The target was a putative polyhydroxyalkanoic acid system protein from Gammaproteobacteria.

Target sequence: MSHIVVERQHSLERDVVRSLAEDLAESLSRQYDIRYRWHDDVIVFKRVGAHGRVIVDEQRVRVELDLGFLLMAFERTIQDEIENTLDEKLNA

Starting antibody Fv, with heavy (HC) and light (LC) chains each numbered sequentially: VH: QVQLKQSGAELVRPGASVKLSCKASGYTFNDLILNWLKKRPGQGLEWIARIITFLDFVYYNENFKDKATLTAEKSSSNVYMQLSSLTSEDSAVYFCARIYVSEDDIDHFALDVWGTGTTVTVSS VL: DIVMTQSQKFMSTSGGDRVSITCKTSQNVRNFVAWFQQKPGQSPKLLIYSASNRYTGVSDRFTGSGSGTEFIFTISYAQSEDLADYFCHQDLNLPPTFGAGTKLELK

Folding the sequences together gives this model.
Amino acid sequence: MSHIVVERQHSLERDVVRSLAEDLAESLSRQYDIRYRWHDDVIVFKRVGAHGRVIVDEQRVRVELDLGFLLMAFERTIQDEIENTLDEKLNA
Amino acid sequence: QVQLKQSGAELVRPGASVKLSCKASGYTFNDLILNWLKKRPGQGLEWIARIITFLDFVYYNENFKDKATLTAEKSSSNVYMQLSSLTSEDSAVYFCARIYVSEDDIDHFALDVWGTGTTVTVSS
Amino acid sequence: DIVMTQSQKFMSTSGGDRVSITCKTSQNVRNFVAWFQQKPGQSPKLLIYSASNRYTGVSDRFTGSGSGTEFIFTISYAQSEDLADYFCHQDLNLPPTFGAGTKLELK
């Protein structure tokens, strides 16, 4: 199992950062066919062989993802996508 | 309940190709991680390939990379394996089997549902 | 490739006895080992996964143990319906590999 953690700071309004977090979740959904839902300020997602969360608060966006061994070959690819998407959305 | 239905027995000539099917039912197709395996008498099972449907990606056993090709057809819930350039060495029973993954631990997984097998006989 | 060795090709039972089958691996496979039962003309049936976890619906007469390079599969009270081939399987390293099997026969 691999545990990916990607965290970025922000000073955005709550609605704006929640919209960016959902844009990330939608991107992953289109690319990897994942399902997600909100629980308060946390997006929870699952896929066969993977599960994770996007945690949003006043100061940061944090993505935590567990990849099982069946999906380990895609670890770097997924981590790079998360990092690039967060950097793009937060710097726009 | 999850079922894997495999196509019927094949009698083929050397040098020909054959396409075997494995139809999944009772399960969301894009959740499928499916394996193909070869069984010859007196030998253990050999793993041929694994398709991860939601990634549209196939891992091949190096020994079968020039022999087998896997494709998926979501509209019919079928996974196909084409075997090419058949020889007597390819005469075997071929199984498809899905990977079950535990909800509690994604590294607890196993081949839980198997098809009934397709016998391929390559005439001499 | 990781070699899965079942040293006994055959084992005999008089019924009601304890049967243990050993699987040794050429490399450390942690707990990524499964055990299967296969009867003539049938597909394999999963009994144990992750070295020691019983699959749903599998009798508690079947147990698995071990880690790393040595794994043991045990039938606590062998019955006539347990006459079959049993084989181990690792899925930590590609290609996943299988033991050659141990045939449990009536003595």

All structures were computed, so every binding effect is a prediction rather than a measurement.

## Mutant 1: HC F54N

What HC F54N produced was weaker predicted binding than the starting design, which served as the reference. In CDR-H2, the phenylalanine had rested against target R47, V48 and L71. Asparagine instead hydrogen-bonded to target D33 and R47, while HC N30 and D31 lost their bonds to R47. The new polar contacts apparently could not repay those losses.

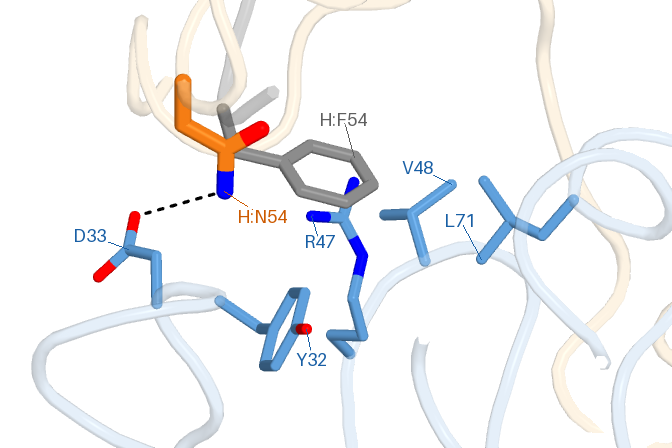
HC F54N is shown with the old side chain in gray, the new in orange, and target residues including D33, R47, V48 and L71 in blue. Each close-up shows one of several predicted models, with close polar atoms joined by dashes; the discussion ignores those that don't recur across predictions.

## Mutant 2: HC R50Y and I52V

With HC R50Y and I52V, predicted affinity fell sharply. Within CDR-H2, the arginine had grazed target L70 and the isoleucine had packed against target L71. The mutant could not be placed reliably, and neither substitution could be singled out.

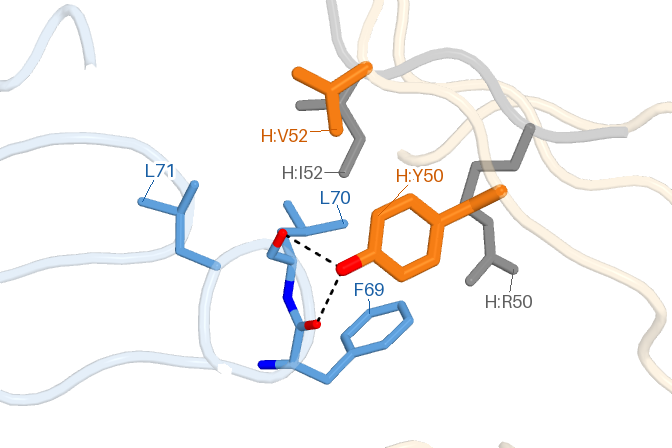
HC R50Y and I52V are shown with target F69, L70 and L71.

## Mutant 3: HC D107W and LC L92N

The binder was modified through HC D107W and LC L92N, and its modelled affinity dropped steeply. The CDR-H3 aspartate had hydrogen-bonded to the backbone of target M1 and F69, and the CDR-L3 leucine had packed against F69. No dependable binding pose emerged, possibly because of tryptophan's bulk, asparagine's polarity, or both.

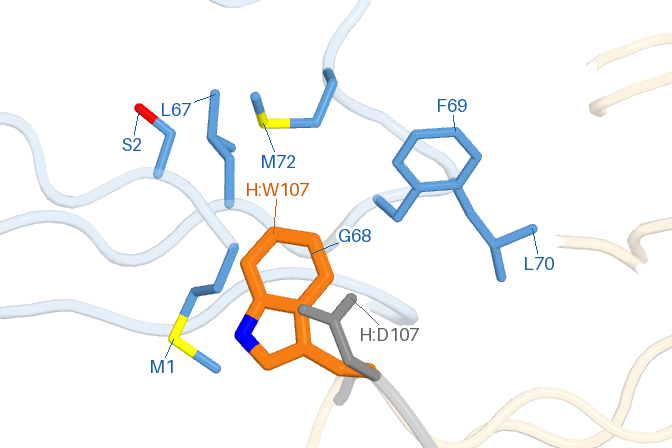
HC D107W is overlaid on the reference pose beside target M1, G68 and F69.

## Mutant 4: HC D107I

Compared with the reference, the binder carrying HC D107I showed a large loss of predicted affinity. Its placement on the target was uncertain. An isoleucine side chain cannot form hydrogen bonds, which suggested that aspartate's bonds to the target backbone helped anchor CDR-H3.

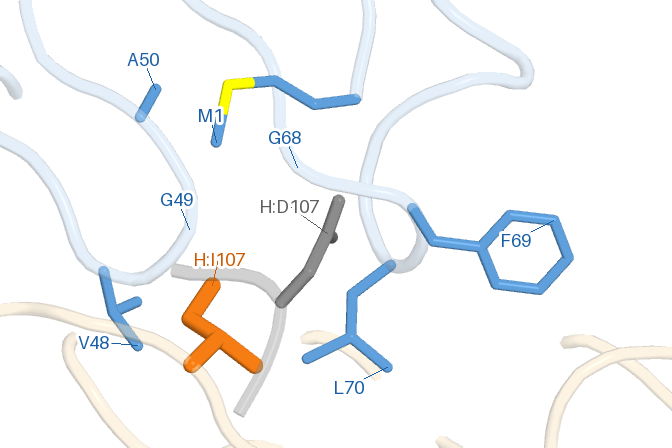
HC D107I is overlaid on the reference pose near target M1, G68 and F69.

## Mutant 5: HC R50L

HC R50L produced much weaker computed binding. Leucine packed against target L70, which arginine had only brushed, but the binder shifted. HC F54 left target V48 and L71, and HC N30 lost its hydrogen bond to target D33. The local hydrophobic gain seemed to be outweighed by disruption nearby.

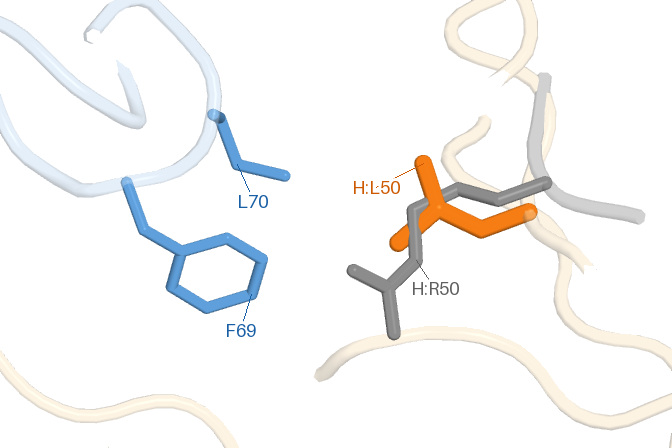
HC R50L is shown beside target F69 and L70.

## Mutant 6: HC L55Y

With HC L55Y, expected affinity fell. This CDR-H2 leucine had contacted target Y32 and F74, both in helices, whereas tyrosine reached target L71 and I78. HC F54 lost its hold on target V48 and L71, perhaps displaced by its larger neighbor.

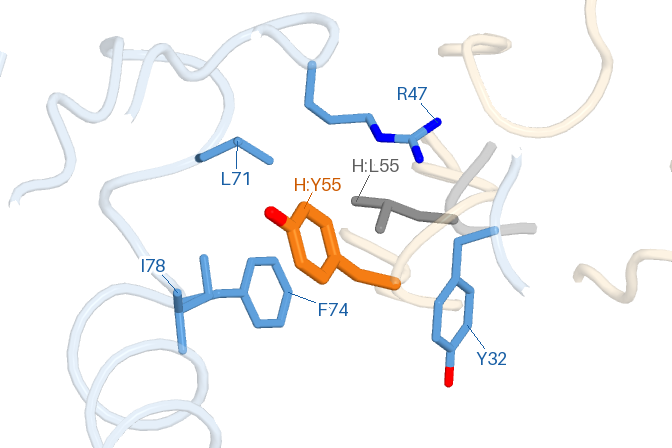
HC L55Y is shown among target Y32, L71, F74 and I78.

## Mutant 7: HC L55S

The binder received HC L55S, and its predicted affinity fell greatly. Serine still touched target F74 but no longer Y32, and HC D107 lost its hydrogen bond to target M1. Together with the tyrosine result, this suggested that a medium-sized hydrophobic side chain best spanned the two target rings.

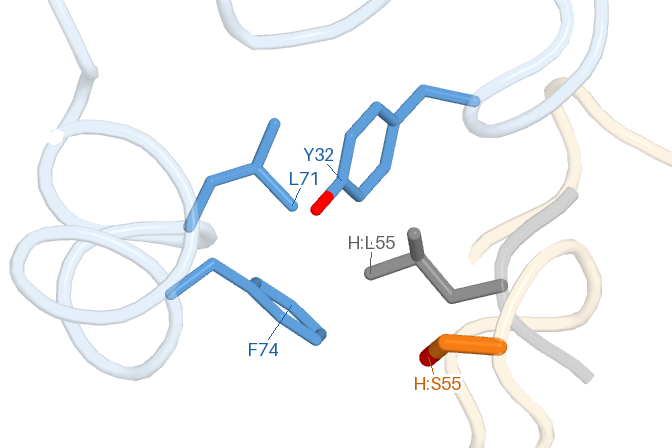
HC L55S is shown with target Y32, L71 and F74.

## Mutant 8: HC I52L

Relative to the reference, the binder carrying HC I52L showed a gain in predicted affinity. The side chain exchanged target L71 for F74. HC I33 moved from target V48 to L70, and HC F54 from target V48 to Y32. Leucine's different branching may have suited this hydrophobic patch, although the exchanged contacts offered no clear explanation. This mutant became the reference.

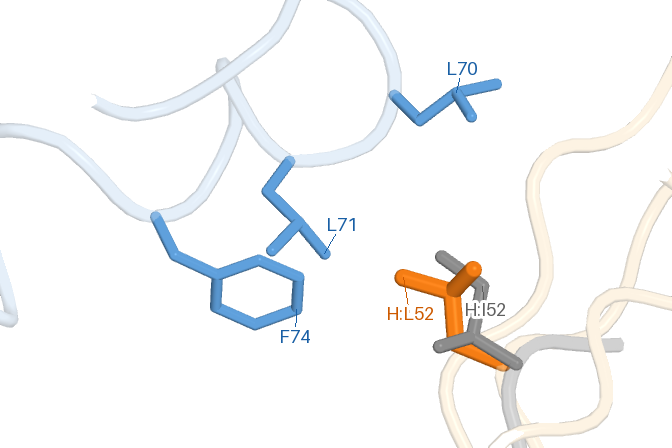
HC I52L is shown with target L70, L71 and F74.

## Mutant 9: HC D31A and F54Y

What HC D31A and F54Y produced was far weaker modelled binding. Alanine removed a salt bridge from CDR-H1 to target R35. The ring at HC 54 kept target Y32 but traded D33 for E81, and the binder shifted position. The missing charge, the added hydroxyl, or both could have been responsible.

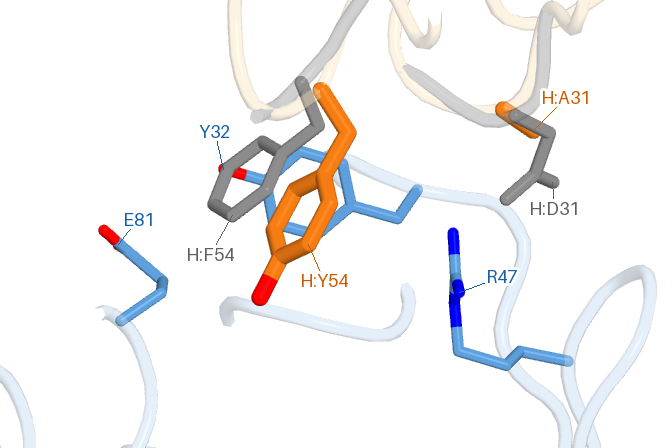
HC D31A and F54Y are shown near target Y32, R47 and E81, with the old binder overlaid on the new pose.

## Mutant 10: HC F109L

With HC F109L, computed affinity dropped sharply. This CDR-H3 position still packed against target L70, but HC D107 lost its hydrogen bond to target M1 and its contact with target G68. An aromatic ring here may have helped hold the loop in place.

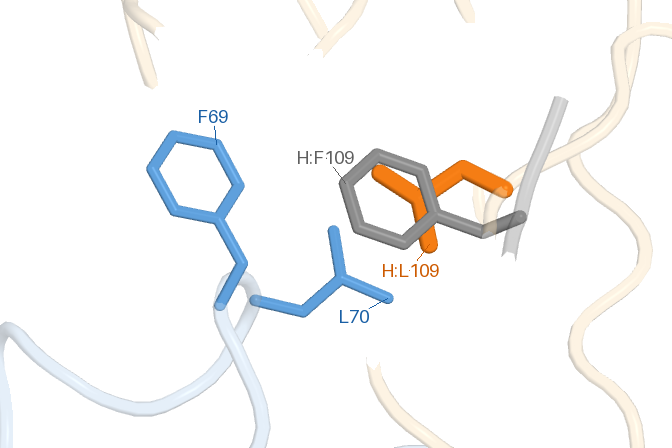
HC F109L is shown beside target F69 and L70.

## Mutant 11: HC D31M

The binder was altered through HC D31M, and its predicted affinity fell steeply. Methionine kept the contact with target V48 and removed a negative charge close to target D33, but gave up the salt bridge to target R35. HC L55 and D107 also lost contacts. Aspartate's attraction apparently mattered more than its repulsion.

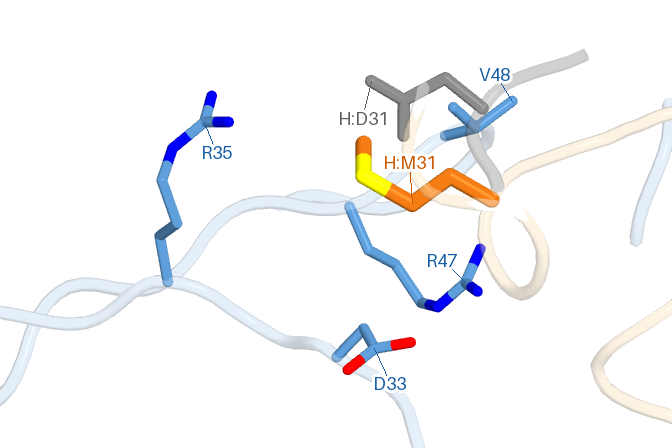
HC D31M is shown with target D33, R35, R47 and V48.

## Mutant 12: HC F109D

Against the reference, the binder carrying HC F109D showed a large loss of expected affinity. No reliable complex was obtained. A small, charged side chain probably made a poor partner for target L70, where the ring had rested.

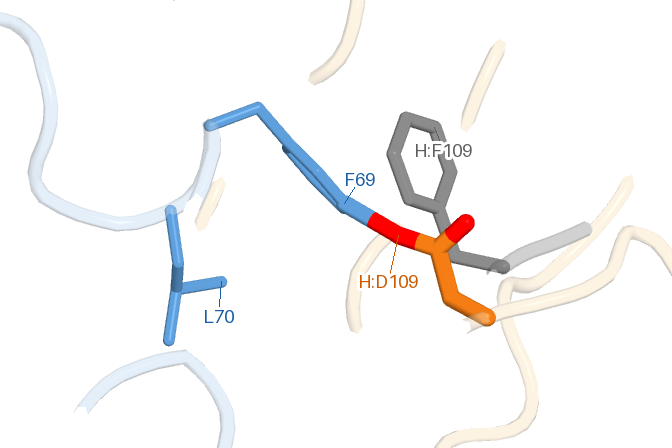
HC F109D is shown near target F69 and L70.

## Mutant 13: LC R30N and F32Y

LC R30N and F32Y produced weaker predicted binding. In CDR-L1, asparagine lost arginine's glancing contact with target F69, while tyrosine packed against F69 as phenylalanine had. These small differences neither explained the decline nor assigned it to one substitution.

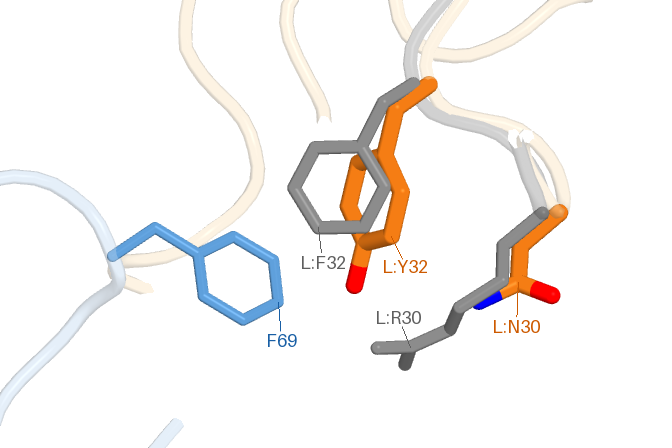
LC R30N and F32Y are shown beside target F69.

## Mutant 14: HC F109L and LC F32Y

With HC F109L and LC F32Y, modelled affinity fell greatly. The original rings had contacted target L70 and F69, respectively, and the mutant had no trustworthy pose. HC F109L had already been very costly alone, so it may have sufficed here.

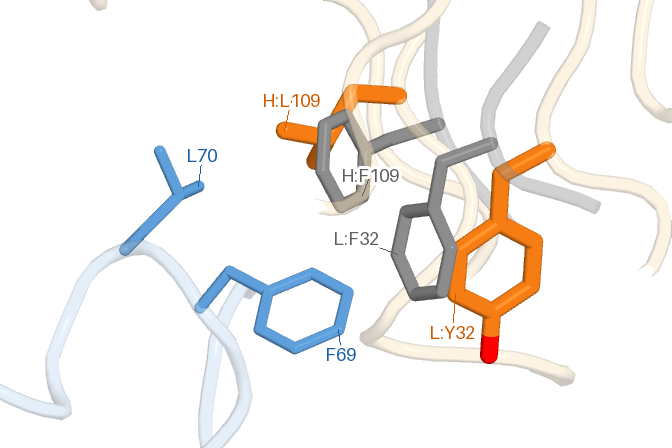
HC F109L and LC F32Y are shown with target F69 and L70.

## Mutant 15: HC F54W and F109Y

The binder was modified through HC F54W and F109Y, and its predicted affinity rose. Tryptophan lay against target R47, V48 and L71, whereas the reference phenylalanine had touched target Y32 and D33. Tyrosine kept the contact with target L70. HC Y59 gained a hydrogen bond to the backbone of target A73, and HC D31 no longer sat close to the like-charged target D33.

The broad indole plausibly suited a surface of arginine and aliphatic side chains, but neither substitution was tested alone. Both joined HC I52L in the new reference.

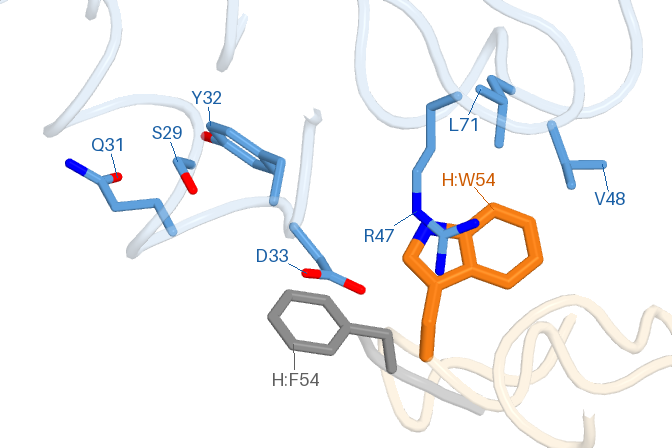
HC F54W is shown among target Y32, D33, R47, V48 and L71.

## Mutant 16: LC F32L

Compared with the reference, the binder carrying LC F32L showed a loss of computed affinity. Leucine still reached target F69, but presumably matched its ring less well than phenylalanine had.

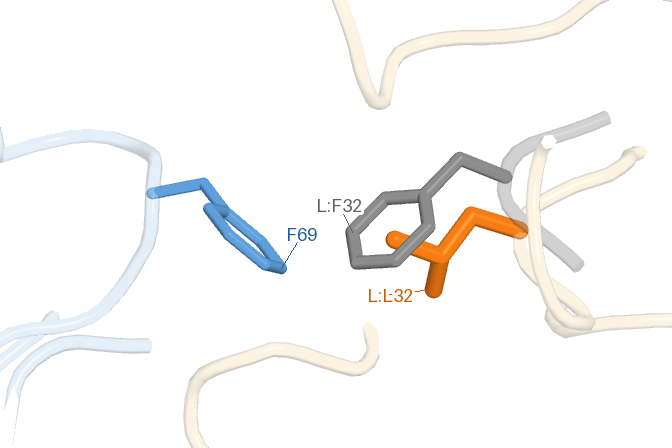
LC F32L is shown beside target F69.

## Mutant 17: HC F57H and LC R30T

What HC F57H and LC R30T produced was much weaker predicted binding. In CDR-H2, histidine retained target F74 but lost A73, and the hydrogen bond from HC Y59 to A73 disappeared. Threonine lacked arginine's faint contact with target F69. The contacts pointed toward the smaller, more polar HC ring as the cause, though its effect was not isolated.

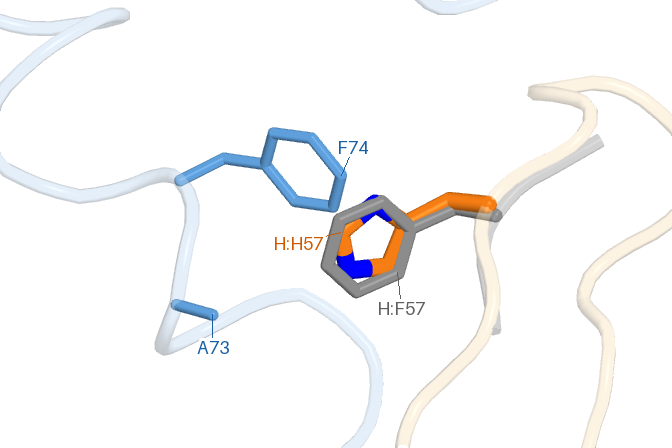
HC F57H is shown with target A73 and F74.

## The resulting design

The best design was mutant 15, which carried HC I52L, F54W and F109Y. It had a confidently modelled interface and was predicted to bind far better than the start.

Final sequence: VH: QVQLKQSGAELVRPGASVKLSCKASGYTFNDLILNWLKKRPGQGLEWIARILTWLDFVYYNENFKDKATLTAEKSSSNVYMQLSSLTSEDSAVYFCARIYVSEDDIDHYALDVWGTGTTVTVSS VL: DIVMTQSQKFMSTSGGDRVSITCKTSQNVRNFVAWFQQKPGQSPKLLIYSASNRYTGVSDRFTGSGSGTEFIFTISYAQSEDLADYFCHQDLNLPPTFGAGTKLELK

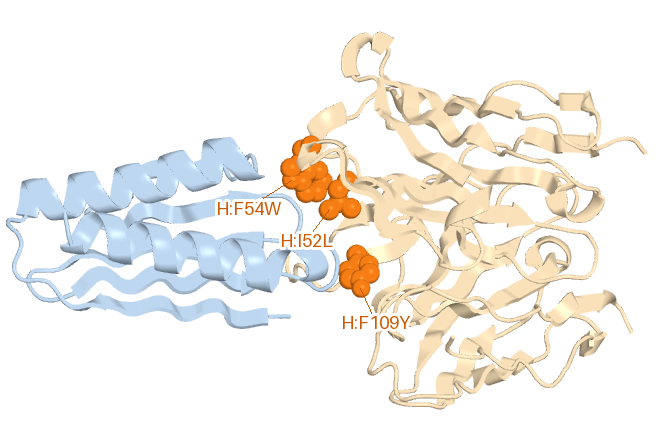
The whole final complex is shown with the target in pale blue, the binder in pale orange and the substituted side chains as orange spheres.

The predictions favored hydrophobic cover for the target stretch from F69 to F74. LC F32 and L92 met target F69, HC I33 and Y109 met target L70, and HC L52, W54, L55 and F57 together covered target L71, A73 and F74. The preferred combination had leucines at HC 52 and 55, large aromatics at HC 54 and 109, and phenylalanines at HC 57 and LC 32.

Around that patch, the predictions favored keeping aspartate at HC 31, facing target R35 and R47, and at HC 107, bonding to the backbone of target M1 and F69. They also favored arginine at HC 50 despite its minimal contact. They argued against neutralizing either aspartate, placing small polar residues at HC 54, 55 or 109, or replacing the rings at HC 109 and LC 32 with leucine.